A phenylalanine in a loop, with a tryptophan and a cysteine on the flanking strands, marks this site on the DUF6416 domain-containing protein from Saccharomonospora. The binder is a helical minibinder of 64 residues.

Target sequence: MFADDDPVWEQHSGGRGHRDRPEWRCPDDLALAETFYGTVRGRAKVFLDVLIDHPGILLGVTDLHHLTGEDAFGTRRSVAGVVSGLHRAHRDSGRRYPFHWWGGDFVCYGMKPGVAELFRRAREGGAA

Starting binder: SEAERVVAEARELKAYTERKGYKSLAKMVDMFLSHFLESRSKDYLEELKELIRYVQRKVREKEQ

The predicted pose of the binder on its target:
């Protein structure tokens, strides 16, 4: 498990607009995380749930496929398509993506433990 | 066996990246090696092979 302050999180891929936005802060951004989580639907929500449930763990395409049991997570291209379903929520949030990713010859995704805890609370608050 | 060779390669790569001070790369190798060792599935072995190539490329980029 990678801690919140591990340098690995600085090696992720990210667009210019992503890096210009503030990170998610637990607990200060809880209401915003509730809105983000409530906006996300379908397989993009499945993806988000998997990351929330594996704080600080980097998950490759094989991990995502096995954890979800869905063919939509069976290739790097199909996973990228699933992740694109987060674009609207991300754009509207004013925050960085709540996860990090690595690309090229190998693809993986991960969520800092502090952000995962924030989104776990957001998910639970929606159930209340 | 192929699994034994890949595991040995991953362990050597972890040791090398640790020795060079590439701490995050070493932790990535360790994490995906553990994913394979816990499952022993062919799918995780193939993922570990891809991770090894990725880390080797990143090492080359750091050392150019």
């Amino acid at each position: 498990m990678f801690a919140d302050d591990d340098p690995v999180w600085e090696q992720h891929s990210g667009g210019r607009g992503h890096r210009d936005r503030p990170e998610w802060r637990c607990p200060d951004d809880l209401a915003l995380a509730e809105t983000f989580y409530g906006t996300v639907r379908g397989r993009a929500k499945v993806f988000l749930d998997v990351l929330i449930d594996h704080p600080g763990i980097l998950l490759g395409v094989t991990d995502l496929h096995h954890l979800t049991g869905e063919d939509a997570f069976g290739t790097r291209r199909s996973v990228a398509g699933v992740v694109s379903g987060l674009h609207r929520a991300h754009r509207d949030s004013g925050r960085r993506y709540p996860f990090h990713w690595w690309g090229g010859d190998f693809v993986c995704y991960g969520m800092k433990p502090g952000v995962a805890e924030l989104f776990r609370r957001a998910r639970e608050g929606g159930a209340a | 066996s192929e699994a034994e060779r890949v595991v040995a390669e991953a362990r050597e790569l972890k040791a090398y990246t640790e020795r060079k001070g590439y701490k995050s790369l070493a932790k990535m190798v360790d994490m995906f090696l553990s994913h394979f060792l816990e499952s022993r599935s062919k799918d995780y072995l193939e993922e570990l092979k891809e991770l090894i190539r990725y880390v080797q490329r990143k090492v080359r980029e750091k050392e150019q």

All structures here are predicted, and every binding outcome is computed from them rather than measured.

Binder helix 2 lies against target F2, V8, L58, C108 and that phenylalanine, F106. Helix 3 runs past target T62 and D63 to the same loop. Each trial modifies the parent, the best design so far, and only improvements are carried forward.

## Trial 1: D43N

Binder D43, on helix 3, only grazes target T62. Predicted binding after D43N is about the same. N43 remains just as peripheral, which suggests that the charge here matters little.

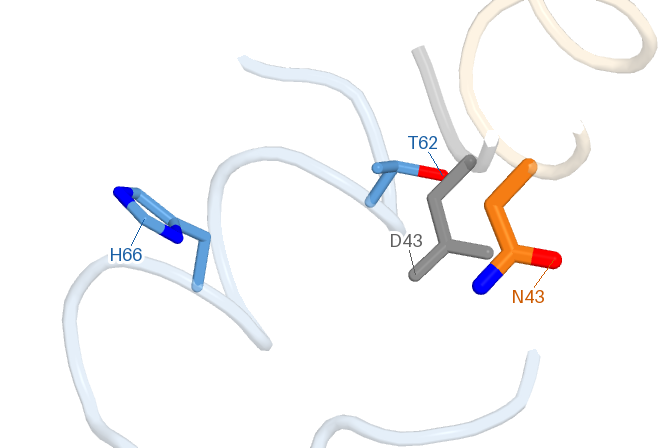
D43N beside target T62 and H66, with the old side chain gray, the new one orange and target residues blue. Only one of the repeated predictions is pictured each time, with dashes for its possible hydrogen bonds; a bond that most other predictions lack is treated as absent in the text.

## Trial 2: M28L/M31I

On helix 2, binder M28 rests on target V8 and L58, and binder M31 on target F2, I57 and L58. The binder with M28L/M31I is expected to bind less avidly than the parent. Neither new residue can be placed reliably. Branched side chains may fit less well than flexible methionines, but the two effects cannot be separated.

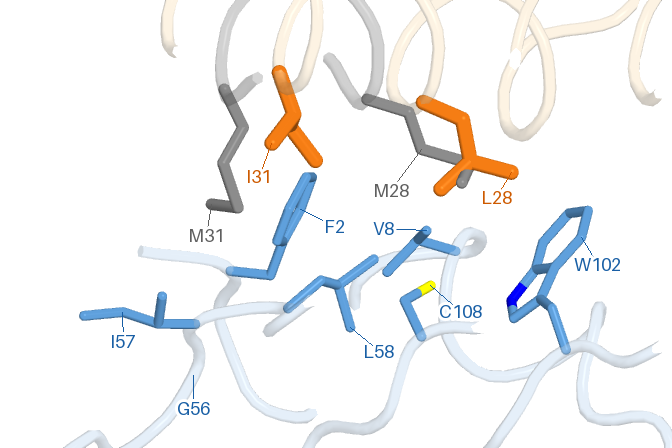
M28L/M31I with target F2, V8, I57 and L58.

## Trial 3: H35K/D43S

Binder H35 hydrogen bonds to target D63, while binder D43 skims target T62. Carrying H35K/D43S, the binder far outperforms the parent in predicted binding and becomes the new parent.

K35 forms a salt bridge with target D63 and a hydrogen bond to the backbone of target L58, and S43 settles against target T62. Lysine's reach and charge plausibly suit this acidic spot, although the serine may share the credit.

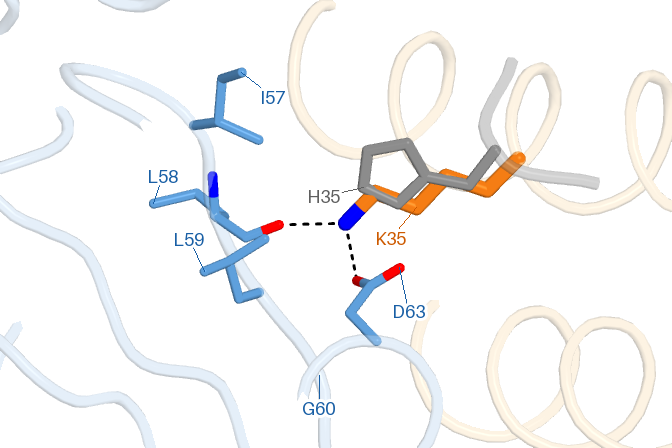
H35K with target L58, G60 and D63.

## Trial 4: L51T

Binder L51 lies against target F106. For binding, L51T is computed to be unfavorable. T51 hardly reaches the ring, and binder M28 loses target V8. A polar, β-branched residue probably suits neither the helix nor its aromatic neighbor.

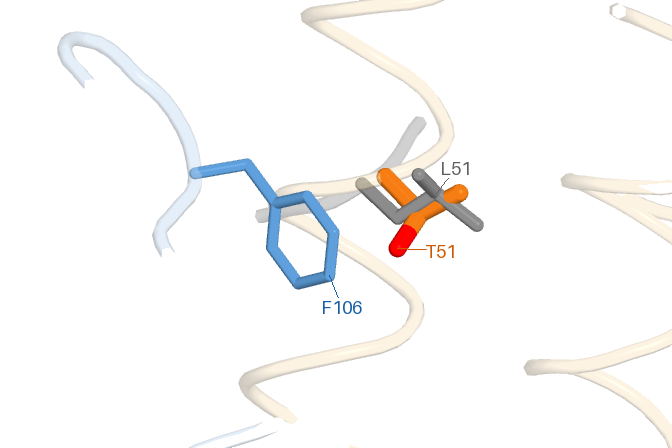
L51T beside target F106.

## Trial 5: Y54E

Binder Y54 leans on target W102 and F106. In the model, Y54E disfavors binding. E54 hydrogen bonds to target S13 and touches target G103, while helix 2 loses contacts with target L58 and F106. The new polar bond apparently cannot replace ring-against-ring packing.

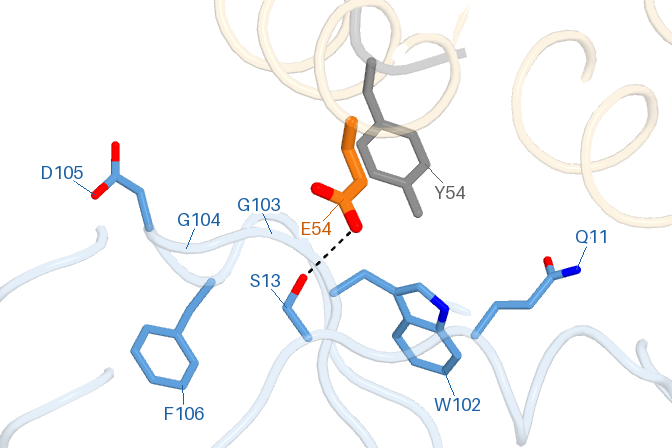
Y54E with target S13, W102, G103 and F106.

## Trial 6: M28Y

Binder M28 contacts target V8 and L58. Following M28Y, the modelled complex shows greatly impaired binding. Y28 keeps target L58 but trades target V8 for F106 and C108. A rigid ring may fit this hydrophobic patch poorly, especially with a hydroxyl to bury.

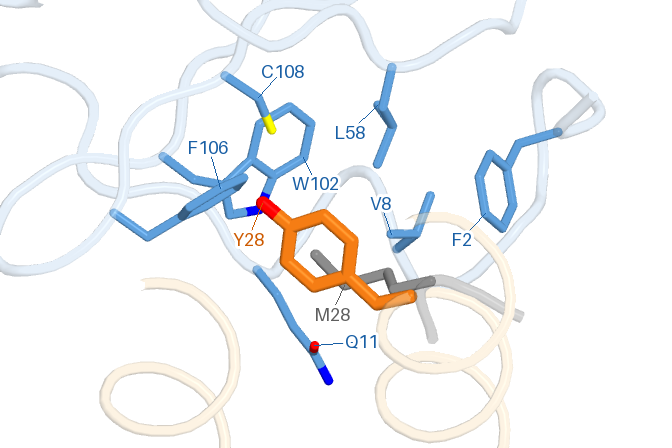
M28Y among target V8, L58, F106 and C108.

## Trial 7: M28F

The same methionine, against target V8 and L58, now becomes phenylalanine. Predicted binding after M28F is weaker. F28 reaches target L58, W102, F106 and C108, but also leaves target V8. The milder loss than with tyrosine fits one cost for the ring and another for the hydroxyl. Touching more residues need not mean fitting better.

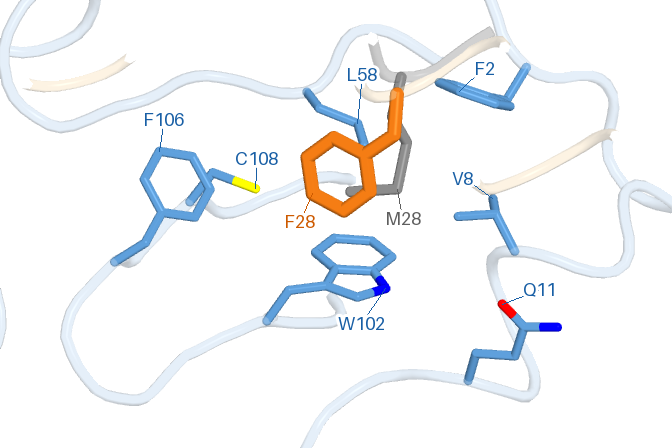
M28F among target V8, L58, W102, F106 and C108.

## Trial 8: K27L/E50S

Binder K27 touches target F2 and hydrogen bonds to the backbone of target M1, and binder E50 meets target F106. With K27L/E50S, the binder is expected to bind about as avidly as the parent, which stays in place. L27 retains target F2, and S50 retains target F106 while bonding to the backbone of target D105. Losses and gains may cancel, or both may be small.

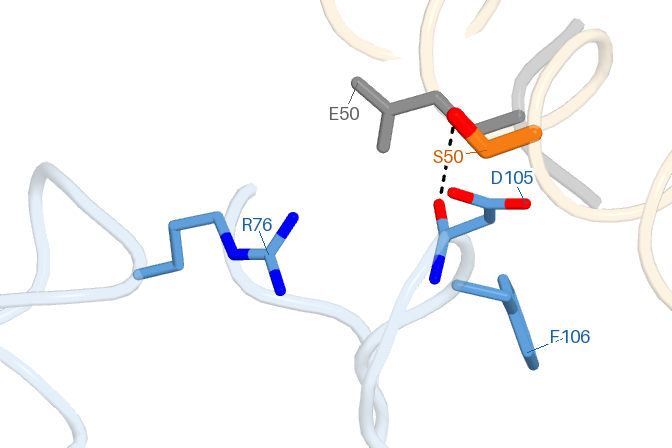
E50S with target R76, D105 and F106.

## Trial 9: K35V

Binder K35 links target D63 and the backbone of target L58. Carrying K35V, the binder falls far short of the parent in predicted binding. The model finds no dependable placement for the valine. Short and nonpolar, it can form neither of lysine's polar bonds, which likely explains the loss.

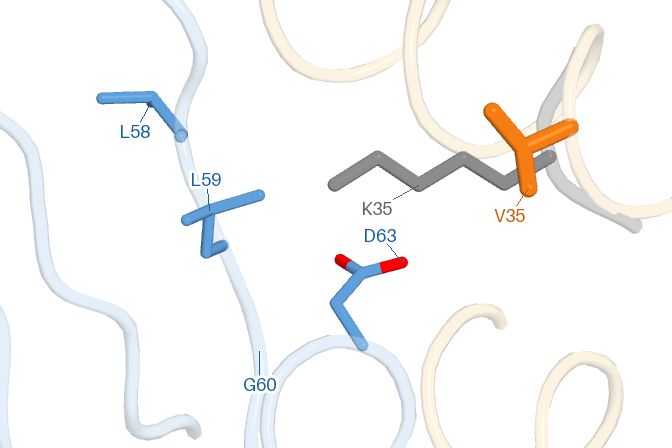
K35V, laid onto the parent's pose, with target L58, G60 and D63.

## Trial 10: E12K/L51A

Binder E12, on helix 1, has no lasting contact with the target, and binder L51 touches target F106. E12K/L51A is computed to be favorable, and both replacements join the parent.

K12 also makes no lasting contact. A51 still meets target F106, and binder M28 shifts from target V8 onto that ring. Alanine favors helices and may let the ring sit closer without threonine's polarity, but a contribution from K12 cannot be excluded.

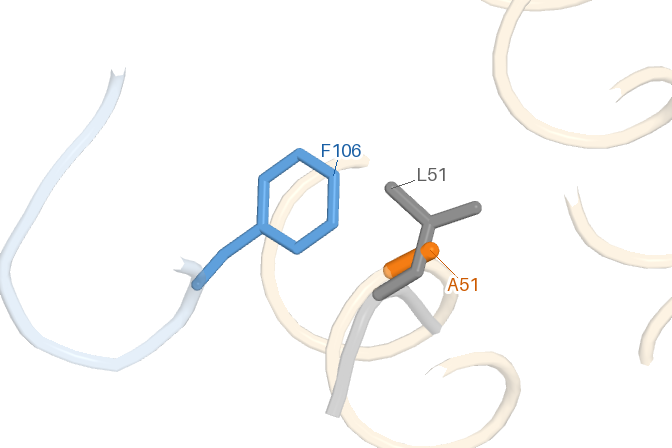
L51A beside target F106.

## Trial 11: S24N

Binder S24 hydrogen bonds to target D6. S24N strongly disfavors predicted binding. N24 gives up that bond and rests on target P7 and Q11, while binder M28 and F32 both lose target L58. The larger side chain seems to nudge helix 2 off its hydrophobic seat.

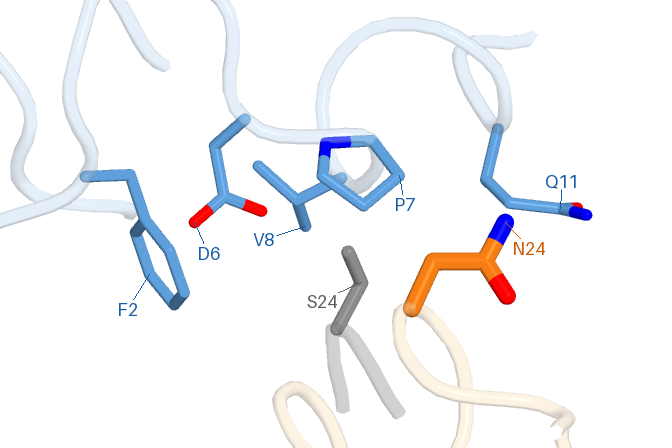
S24N with target D6, P7 and Q11.

## Trial 12: Y44E/Y54F

Binder Y44 covers target T62 and D63 and hydrogen bonds to the latter, and binder Y54 contacts target W102 and F106. Following Y44E/Y54F, the modelled complex shows severely impaired binding, and its geometry is uncertain. A carboxylate beside target D63 is the likelier cause, since phenylalanine preserves the other ring, but neither replacement is tested alone.

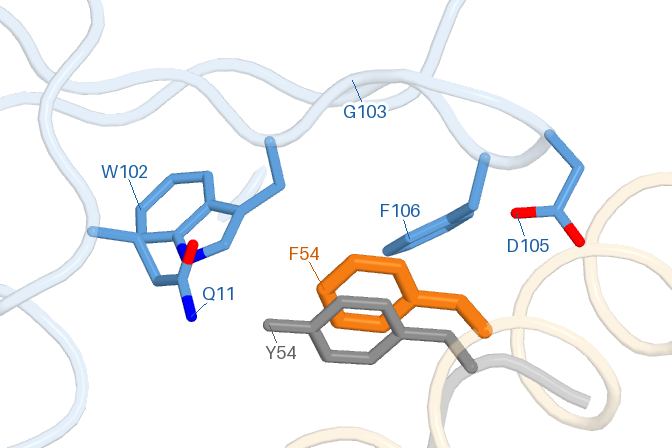
Y54F with target W102, D105 and F106.

## Trial 13: Y44M/E47D

Binder Y44 sits on target T62 and D63. Binder E47 touches target G60 and hydrogen bonds to the backbone of target V61 and T62 and to the threonine's side chain. Predicted binding after Y44M/E47D is much weaker.

Both new residues keep only target T62. Methionine cannot supply tyrosine's bond to target D63, and aspartate may be too short to reach target V61, so either could contribute.

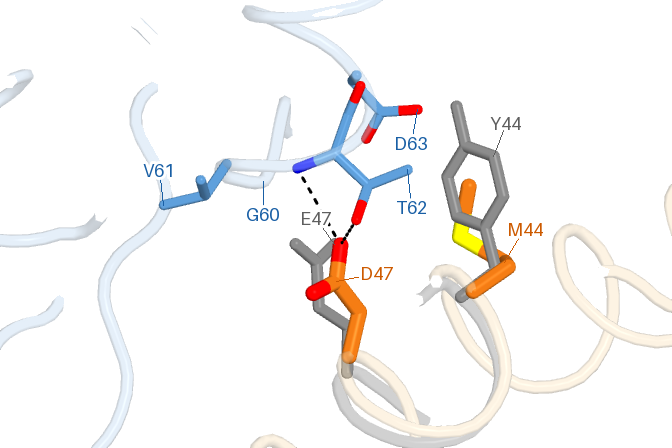
Y44M/E47D with target G60, V61, T62 and D63.

## Trial 14: F32W

Binder F32 nestles among target L58, F106 and C108. The binder with F32W is expected to bind more avidly than the parent, and takes its place. W32 has the same partners, so the larger indole probably fills the space between them more completely. Binder E47 also no longer sits near the like charge of target D63.

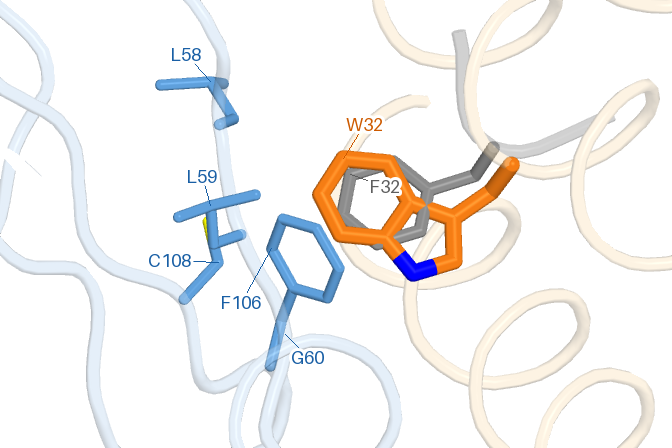
F32W among target L58, F106 and C108.

## Trial 15: S24E/E47N

Binder S24 hydrogen bonds to target D6, and binder E47 to the backbone and side chain of target T62. Carrying S24E/E47N, the binder greatly underperforms the parent in predicted binding. No trustworthy arrangement emerges. Glutamate may repel target D6, and asparagine may be a poorer partner for target T62, though the blame cannot be divided.

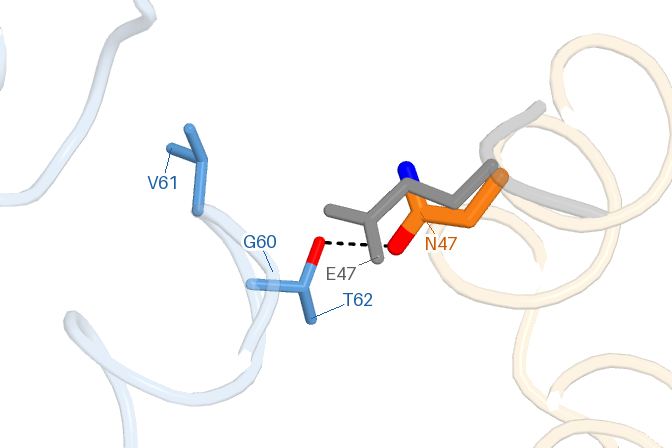
E47N with target G60, V61 and T62.

## Trial 16: E47Y

Binder E47, bonded to target T62, is now replaced alone. E47Y is computed to be unfavorable. Y47 lies across target G60, T62 and F106 and bonds to the backbone of target V61 and V107. These additions apparently do not repay the lost hydrogen bonds to target T62.

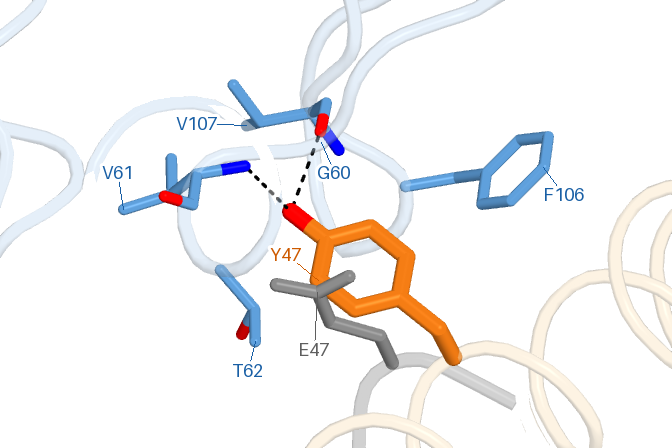
E47Y with target V61, T62, F106 and V107.

## Trial 17: S24A/Y44A

Binder S24 and Y44 offer hydroxyls to target D6 and D63, respectively. In the model, S24A/Y44A strongly disfavors binding. A24 merely brushes target D6 and V8, and A44 scarcely reaches target T62. Losing the hydrogen bonds and the ring's packing is the likely cause, in unknown proportions.

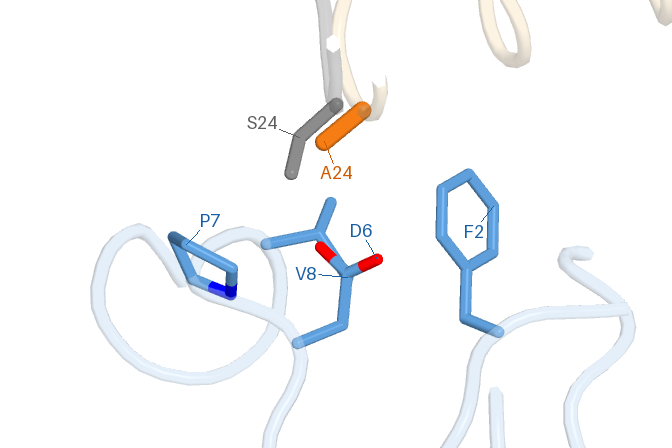
S24A with target D6, P7 and V8.

## Trial 18: E47L

Binder E47 again starts from its hydrogen bonds to target T62. Following E47L, the modelled complex shows sharply impaired binding. L47 turns to target F106, while binder M28 loses that ring and binder W32 slips off target C108. Leucine's side chain cannot hydrogen bond at all, which may explain why it fares worse than tyrosine.

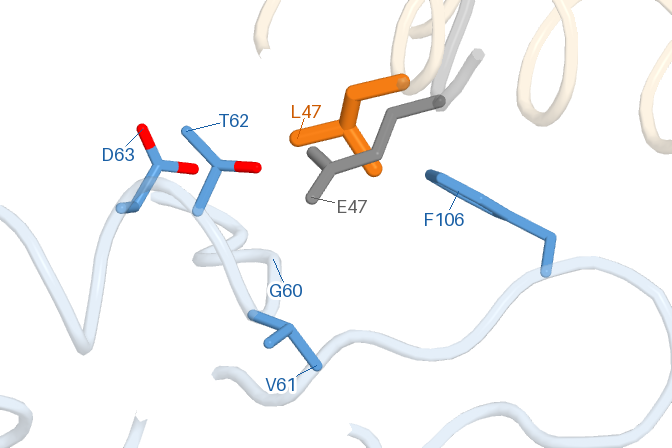
E47L with target T62, D63 and F106.

## What this target wants

The best design carries E12K/F32W/H35K/D43S/L51A. Its interface is modelled with confidence, and it is predicted to bind far better than the starting binder.

Final binder: SEAERVVAEARKLKAYTERKGYKSLAKMVDMWLSKFLESRSKSYLEELKEAIRYVQRKVREKEQ

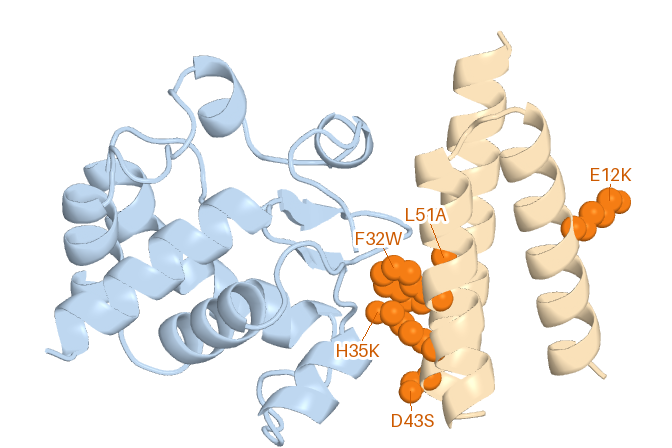
The final complex, with the target pale blue, the binder pale orange and side chains that differ from the start as orange spheres.

The predictions favor a hydrophobic center over target L58, F106 and C108, with tryptophan at binder position 32 and flexible methionine, rather than a ring, at 28. Binder M31 is retained, though never tested alone. An aromatic residue at binder position 54 suits target W102 and F106 better than glutamate does. Position 51 appears to prefer a nonpolar residue, even one as small as alanine, to threonine.

Around that center, the predictions favor well-matched polar side chains: binder K35 for target D63 and the nearby backbone, and binder E47 for target T62. A small serine at binder position 24 suits target D6, and paired replacements suggest keeping tyrosine at 44 for target D63. Binder positions 27, 43 and 50 look more tolerant. The changes to avoid are enlarging position 24, removing the tyrosine at 44, and exchanging the charged side chains at 35 or 47 for hydrophobic ones.